Nanobody design against a DUF7455 domain-containing protein

Target, the DUF7455 domain-containing protein: MTTAVADRTLTAADRCDRCGAQAYVRVVLETSGGELLFCGHHARAVEATLRPQTSEWHDETSRLHEKAAVPAE

Starting nanobody (VHH), numbered sequentially along the chain: QVQLVESGGGLVQAGGSLRLSCAASGRTISTDIIAWFRQAPGKEREFVAAVDSGGSTYYADSVKGRFTISRDNAKNTVFLQMNSLKPEDTAVYYCAATPIRITTYEEEDFLYWGQGTQVTVSS

In silico complex, binder last:
């Protein structure tokens, strides 16, 4: 039995809801509890509109660059 | 896998009517915003009409009074009734759906798209 796992690592099996590319961002809608997955591109395209209406916004795009714990930008 | 499939397009004389359908599968669209967009050759895709989850409808100024959007949640389907068609209405019509709450109908906020159906209005 599995509930939605908010901290689960995304894999190549996780696909962007907009385009089908590998997803690196997972969000949960606050009103419905529905989950959406996005590639980095589509996450950026919708973030301003979508993020304020989410209860969870999990961005794993730093895994492409490996050093997620040290955001020296 | 969410699929939206448009049907009902075709060739019609100016002043005529067409009814487009958009059938959804893989997702219940009753809580989504559903919209029709259209793209004429050489032009940008533009908003035509939308219906929100509460049943409120919204129209581009160019189609108000001539087009009516409706949804049938039991059939997971949305319709666009197009009356008093003009040659300017010639375009590929796309059905689109989004669970995102939006106040403007920007195409980037719509996640699920159909492949489009051609509407051609001859003079």
């Amino acid at each position: 039995m599995t509930t939605a796992v908010a901290d689960r690592t995304l894999t190549a099996a996780d696909r962007c809801d907009r385009c089908g590319a590998q997803a690196y961002v997972r969000v949960v809608l606050e009103t419905s509890g529905g989950e959406l997955l996005f590639c980095g591109h589509h996450a950026r395209a919708v973030e301003a509109t979508l993020r304020p209406q989410t209860s969870e916004w999990h961005d794993e795009t730093s895994r492409l660059h490996e050093k997620a714990a040290v955001p020296a930008e | 896998q969410v699929q939206l499939v448009e049907s009902g397009g075709g060739l019609v004389q100016a002043g005529g009517s067409l009814r487009l359908s958009c059938a959804a599968s893989g997702r219940t669209i009753s809580t989504d915003i559903i919209a029709w967009f259209r793209q004429a050759p050489g032009k940008e895709r533009e908003f035509v009409a939308a219906v929100d989850s509460g049943g409120s409808t919204y129209y581009a100024d160019s189609v108000k009074g001539r087009f009516t959007i409706s949804r049938d949640n039991a059939k997971n389907t949305v319709f666009l009734q197009m009356n008093s068609l003009k040659p300017e209405d010639t375009a590929v019509y796309y059905c689109a759906a989004t669970p995102i709450r939006i106040t403007t109908y920007e195409e980037e906020d719509f996640l699920y798209w159909g492949q489009g159906t051609q509407v051609t209005v001859s003079s």

All structures and changes in binding described here are computed, and none has been checked by experiment.

Design 1. Leu111Trp, in the binder's CDR3, ranks far worse than the starting sequence. Leu111 rests against the target's Leu36 and Phe38, two hydrophobic strand residues, whereas the tryptophan variant cannot be placed reliably on the target. The indole is probably too large for the space that leucine fills.

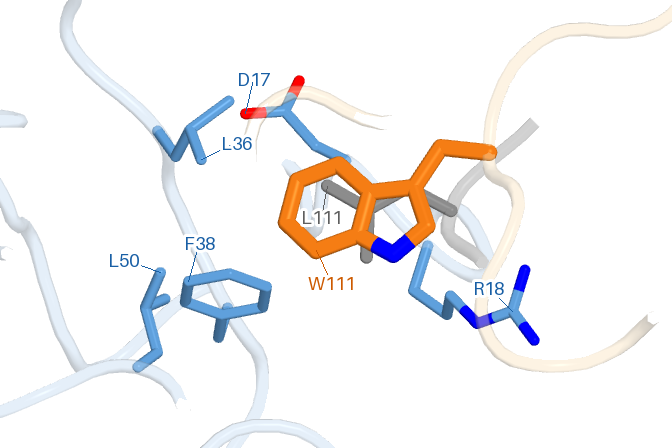
Leu111Trp near target Asp17, Arg18, Leu36, Phe38 and Leu50, with the old side chain gray, the new one orange and target residues blue. In every panel, a dashed line is a polar contact in that particular model; some don't hold up in repeat predictions, and the text doesn't count them.

Design 2. Glu108Asn, also in CDR3, leaves predicted affinity about the same. Glu108 only grazes Ala45 and Val46 on the target's helix, and the shorter, neutral asparagine settles against Ala45. Neither the lost charge nor the new contact seems to matter much, and the parent sequence is kept.

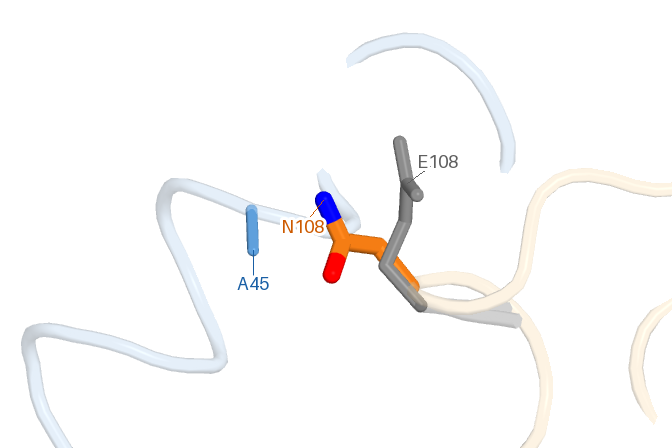
Glu108Asn beside target Ala45.

Design 3. With Pro99Asp and Arg101Leu together in CDR3, predicted affinity is much lower. In the parent sequence, Pro99 lies against target Leu29 and Leu36, and the backbone of Arg101 hydrogen-bonds to target Gln53. The variant has no dependable binding mode. A carboxylate facing two leucines is a plausible cause, although this design does not separate the mutations.

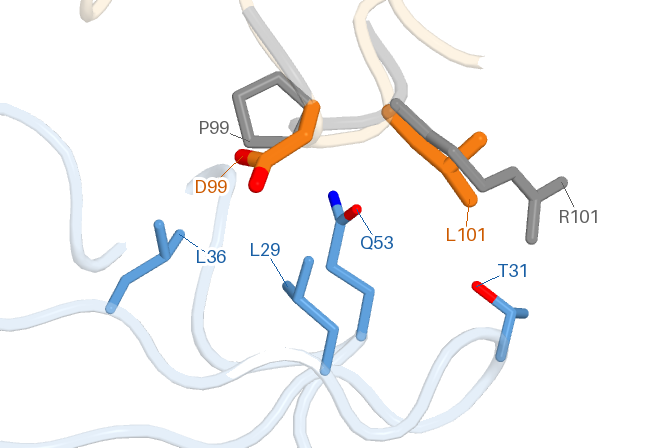
Pro99Asp and Arg101Leu laid onto the earlier design's pose, with target Leu29, Thr31, Leu36 and Gln53.

Design 4. Arg101Ile combined with Leu111Phe has a large negative predicted effect. The complex becomes too uncertain to tell whether the backbone bond to target Gln53 or the contacts with target Leu36 and Phe38 survive. As in design 1, an aromatic ring replaces Leu111, which suggests crowding there, though the isoleucine could also contribute.

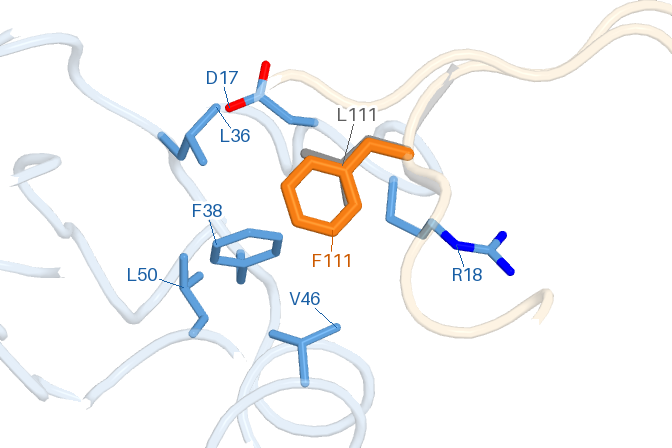
Leu111Phe among target Asp17, Arg18, Leu36, Phe38, Val46 and Leu50.

Design 5. The CDR3 pair Arg101Asp and Tyr112Phe ranks worse. Asp101 keeps the backbone bond to target Gln53, and Phe112 leans on target Asp17 and Arg18, where tyrosine only brushed Asp17 and Leu36. The binder also shifts: its Gln1 reaches target Cys19, its Val2 forms a backbone hydrogen bond with Asp17, and its Ile100 meets Gln53. In exchange, binder Pro99, Ile100 and Asp109 lose target Leu36, Leu50 and Thr49, respectively. The lost packing appears to outweigh the gains.

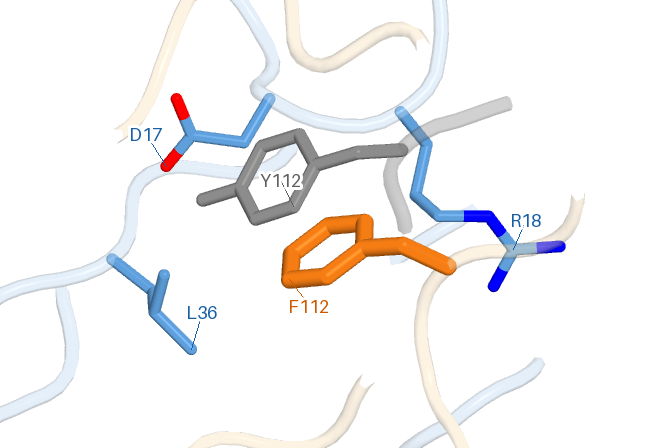
Tyr112Phe with target Asp17, Arg18 and Leu36.

Design 6. For Ile100Asn with Tyr112Phe, the predicted effect is strongly negative. Ile100, in CDR3, normally covers Val46 and Leu50 of the target's helix, and this variant finds no well-defined position. Since design 5 still docked with Phe112, the likelier cause is the asparagine, whose polar amide is a poor match for two aliphatic side chains.

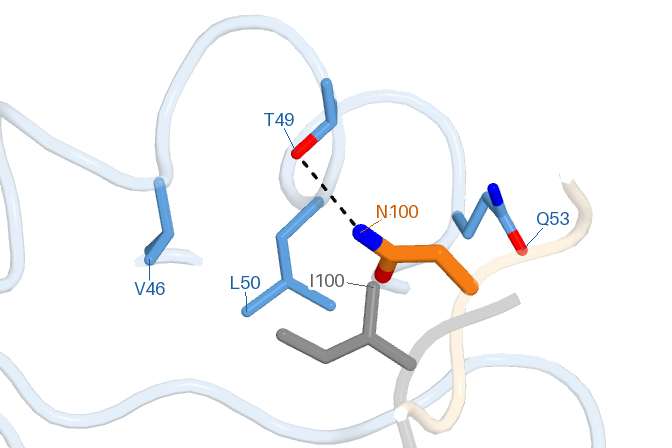
Ile100Asn facing target Val46, Thr49, Leu50 and Gln53.

Design 7. Glu108Trp plus Asp109Thr ranks level with the parent sequence. Tryptophan lies across target Ala45 and Val46, which glutamate hardly reached, while threonine gives up the contact that Asp109 made with target Thr49. A gain and a loss along the helix may cancel, or both may be minor. Neither mutation is kept.

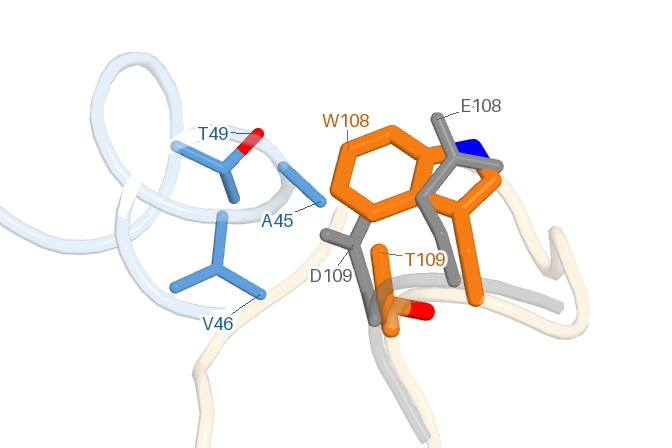
Glu108Trp and Asp109Thr alongside target Ala45, Val46 and Thr49.

Design 8. Arg101Ile alone ranks better and becomes the parent sequence. The backbone hydrogen bond to target Gln53 persists, and isoleucine now also nestles against that residue. A compact, uncharged side chain may fit beside this target loop more easily than arginine does. The result also points to Leu111Phe as the damaging mutation in design 4.

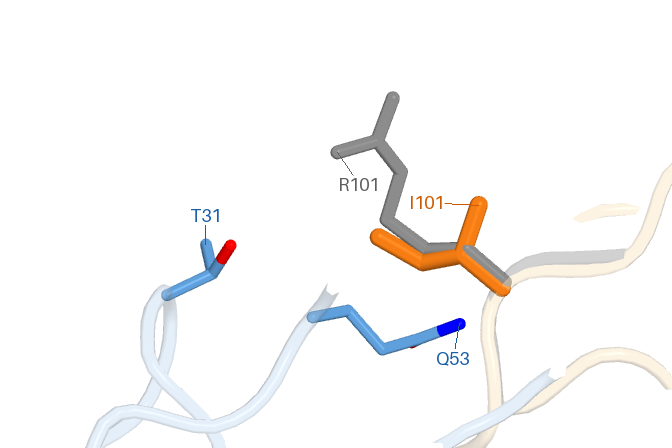
Arg101Ile next to target Thr31 and Gln53.

Design 9. Phe110Tyr and Leu111Glu, neighbours in CDR3, give a much lower predicted affinity. Before mutation, the backbone of Phe110 bonds to target Arg18 and Leu111 contacts target Leu36 and Phe38; afterwards, no trustworthy complex emerges. Tyrosine adds only a hydroxyl, whereas glutamate brings a charge to a hydrophobic patch, so glutamate is the more likely cause.

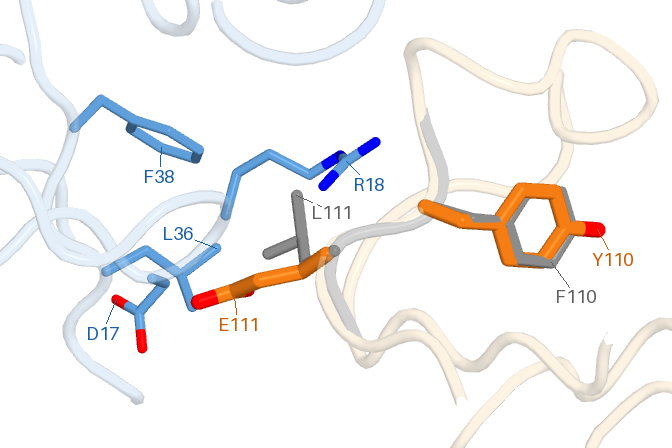
Phe110Tyr and Leu111Glu laid onto the earlier design's pose, with target Asp17, Arg18, Leu36 and Phe38.

Design 10. Ile101Leu makes no appreciable difference to the ranking. Leucine reproduces both the backbone bond and the packing against target Gln53, so the position of the side-chain branch seems unimportant. Ile101 stays. That leucine is tolerated here strengthens the case against Pro99Asp in design 3.

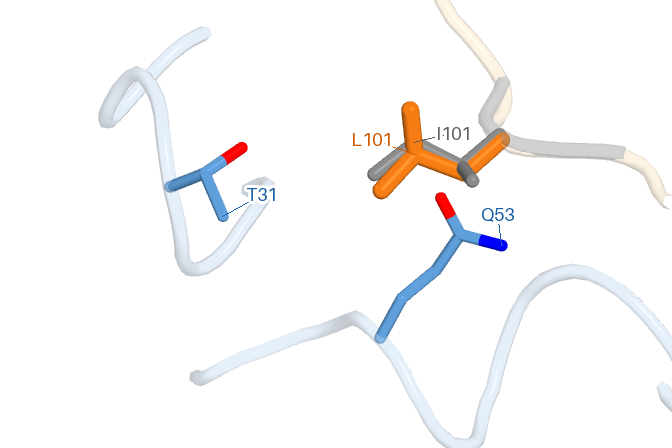
Ile101Leu with target Thr31 and Gln53.

Design 11. Ile101Pro with Asp109Glu ranks far worse. The parent sequence holds target Gln53 through Ile101 and target Thr49 through Asp109, but the variant's placement is unresolved. Proline has no amide hydrogen and restricts the backbone, which could disrupt the bond to Gln53. An effect of the longer glutamate cannot be excluded.

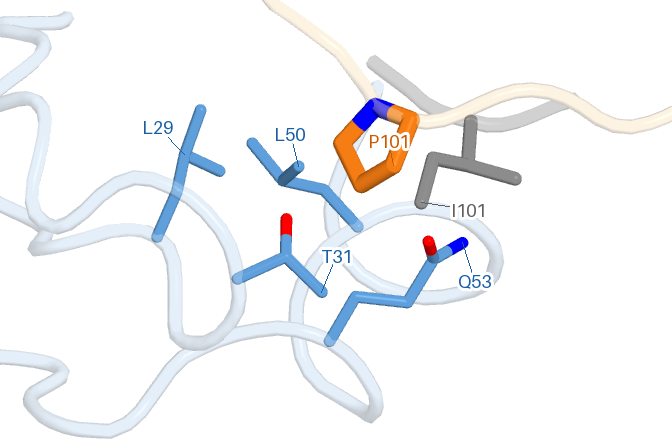
Ile101Pro near target Leu29, Thr31, Leu50 and Gln53.

Design 12. On mutating Tyr112Arg, predicted affinity is far lower. In the current parent sequence, Tyr112 both hydrogen-bonds to and rests on Asp17, in a target loop. Arginine replaces these contacts with a salt bridge to the same residue. An exposed ion pair may be a poor substitute for the ring's packing, though the contacts do not fully explain so large a drop.

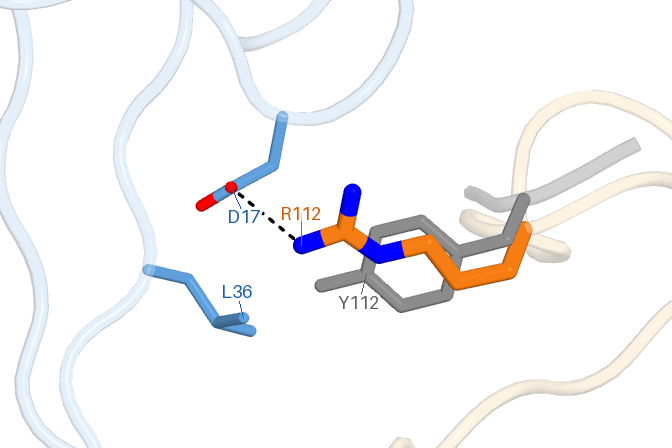
Tyr112Arg with target Asp17 and Leu36.

Design 13. Glu106Pro together with Leu111Ile has a positive predicted effect, and both are carried forward. CDR3 position 106 has no lasting contact with the target before or after. Ile111 keeps target Phe38 and trades Leu36 for Asp17. Elsewhere, binder Asp109 gains a hydrogen bond to target Thr49, while binder Tyr112 loses its bond to Asp17. Proline may stiffen the loop, or isoleucine may seat it better; their contributions are not separated.

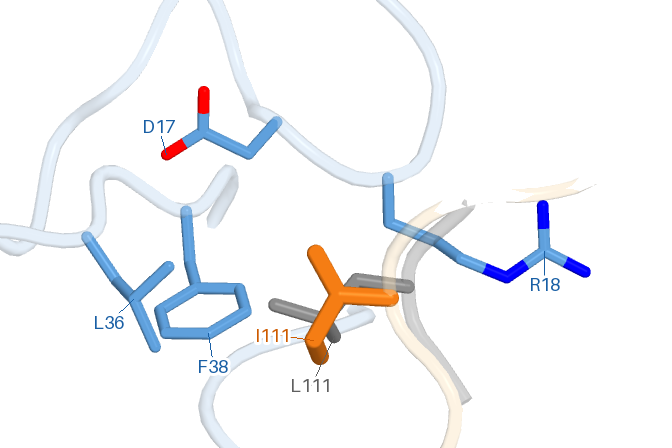
Leu111Ile among target Asp17, Arg18, Leu36 and Phe38.

Design 14. The single mutation Pro99Ser ranks much worse. Proline's ring sits against target Leu29 and Leu36, and with serine the binder has no convincing position on the target. Serine offers less nonpolar surface and a more flexible backbone. Either loss could account for both this result and that of the aspartate in design 3.

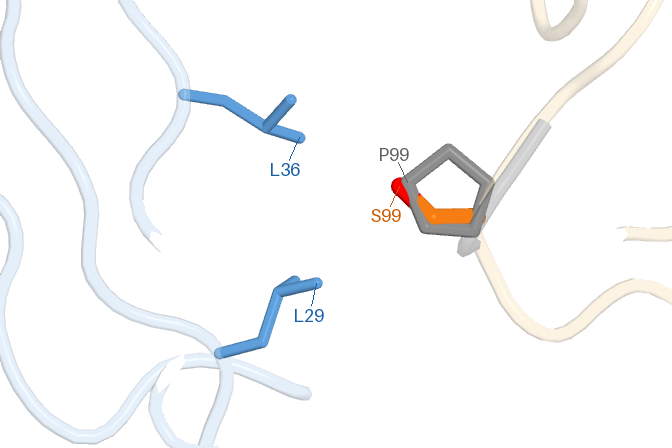
Pro99Ser opposite target Leu29 and Leu36.

Design 15. The predicted effect of Ile101Leu with Tyr112Asp is large and negative. Leu101 preserves the backbone bond to target Gln53 and was neutral in design 10, which directs suspicion to position 112. There, tyrosine lay against target Asp17, and aspartate scarcely reaches it. Charge repulsion is possible, but arginine also fared badly, so loss of the ring is the simpler shared explanation.

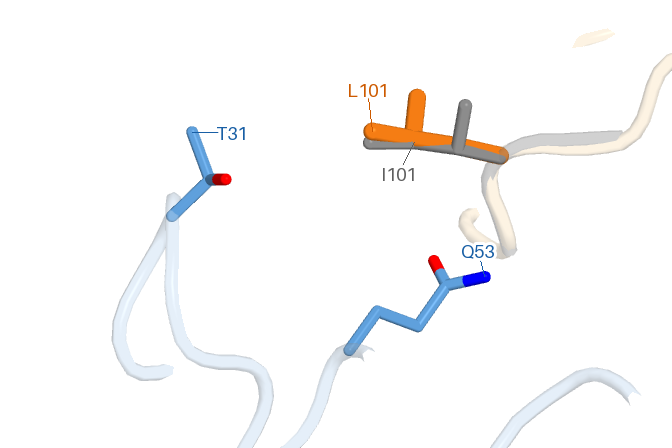
Ile101Leu beside target Thr31 and Gln53.

Design 16. Glu108Asp and Ile111Phe jointly leave predicted affinity much lower. Glu108 has only marginal contact with target Ala45 and Val46, while Ile111 fits against target Asp17 and Phe38. The variant does not dock in any reliable way. Position 108 has already accepted asparagine and tryptophan, so the ring at 111 is again the probable cause.

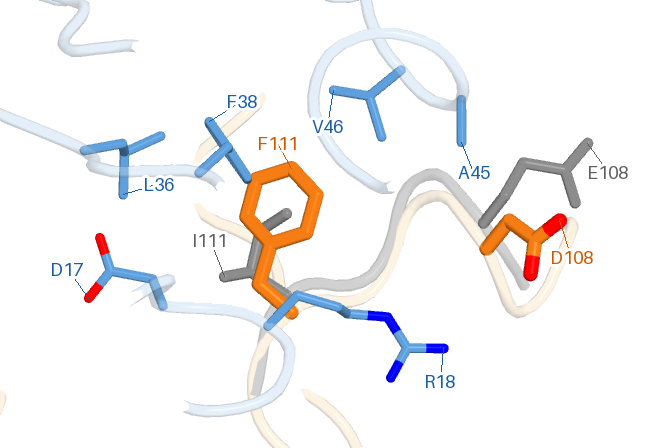
Glu108Asp and Ile111Phe with target Asp17, Arg18, Leu36, Phe38, Ala45 and Val46.

Design 17. After Thr104Glu, the ranking is essentially unchanged. Neither threonine nor glutamate at this CDR3 position touches the target consistently, so the added charge presumably faces solvent. The parent sequence is retained.

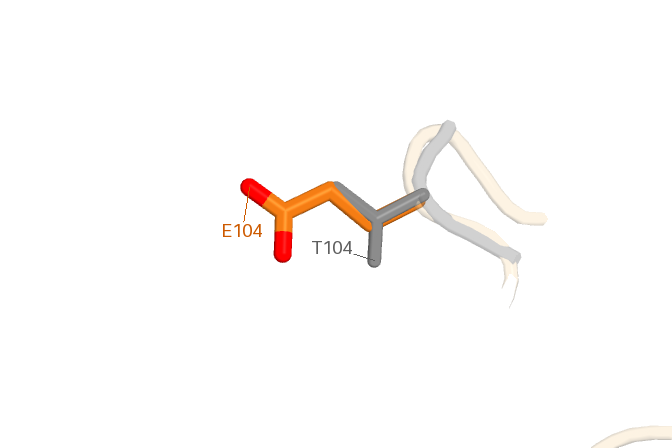
Thr104Glu, with no target residue close enough to be drawn.

Design 18. With Ile101Gln and Asp109Leu, predicted affinity is higher, and this design becomes the parent sequence. Glutamine maintains the backbone bond to target Gln53. Leucine gives up the aspartate's hydrogen bond to target Thr49 but lies against both Thr49 and Val46. Wider nonpolar coverage of the target's helix is a reasonable explanation, although neither mutation is tested alone.

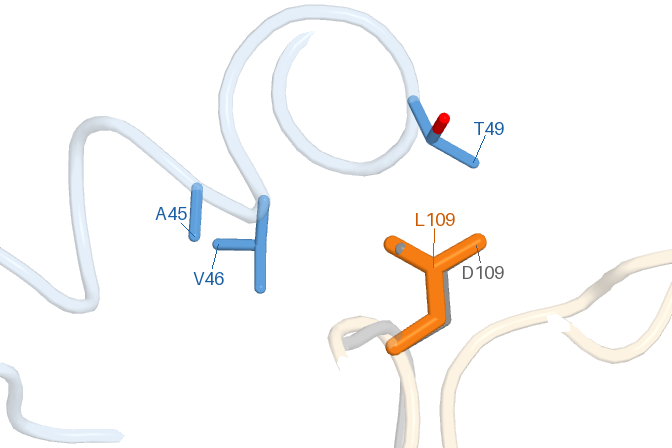
Asp109Leu by target Ala45, Val46 and Thr49.

Design 19. Leu109Tyr with Ile111Phe ranks far worse. The parent's aliphatic side chains contact target Val46 and Thr49 from position 109, and target Asp17 and Phe38 from position 111. With two rings in their place, the binding mode is uncertain. Every design carrying Phe111 has lost its defined placement, so little can be concluded about Tyr109.

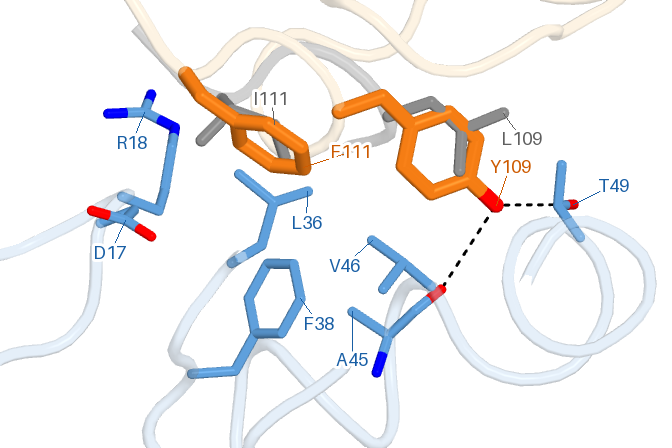
Leu109Tyr and Ile111Phe with target Asp17, Arg18, Leu36, Phe38, Ala45, Val46 and Thr49.

The best sequence overall is design 18, which carries Arg101Gln, Glu106Pro, Asp109Leu and Leu111Ile relative to the start. It ranks far better than the starting nanobody, and its interface is predicted with confidence.

Final sequence: QVQLVESGGGLVQAGGSLRLSCAASGRTISTDIIAWFRQAPGKEREFVAAVDSGGSTYYADSVKGRFTISRDNAKNTVFLQMNSLKPEDTAVYYCAATPIQITTYPEELFIYWGQGTQVTVSS

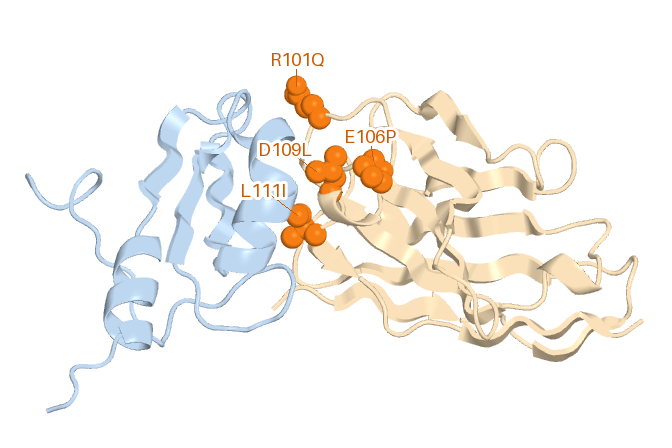
The whole final complex, with the target pale blue, the binder pale orange and the side chains that differ from the start shown as orange spheres.

Against this target, the predictions favor a CDR3 that lays modestly sized nonpolar side chains across the strands and helix. Binder Pro99 covers target Leu29 and Leu36, Ile100 covers Val46 and Leu50, Leu109 covers Val46 and Thr49, and Ile111 meets Asp17 and Phe38. Binder position 101 supplies a backbone hydrogen bond to target Gln53 and accepts isoleucine, leucine or glutamine. From the binder's framework, Trp113 rests on target Arg18, while Arg45 lies close to that same positive charge, a possible repulsion that remains untested. Tyrosine is the favored residue at binder position 112, although it is not among the main final contacts, and positions 104 and 108 appear tolerant.

The predictions disfavor polar replacements for binder Pro99, an aromatic ring at 111 and either charge at 112. On the weaker evidence of paired mutations, they also disfavor asparagine at 100, proline at 101 and glutamate at 111. Close hydrophobic fit appears to count for more here than added bulk or a new salt bridge.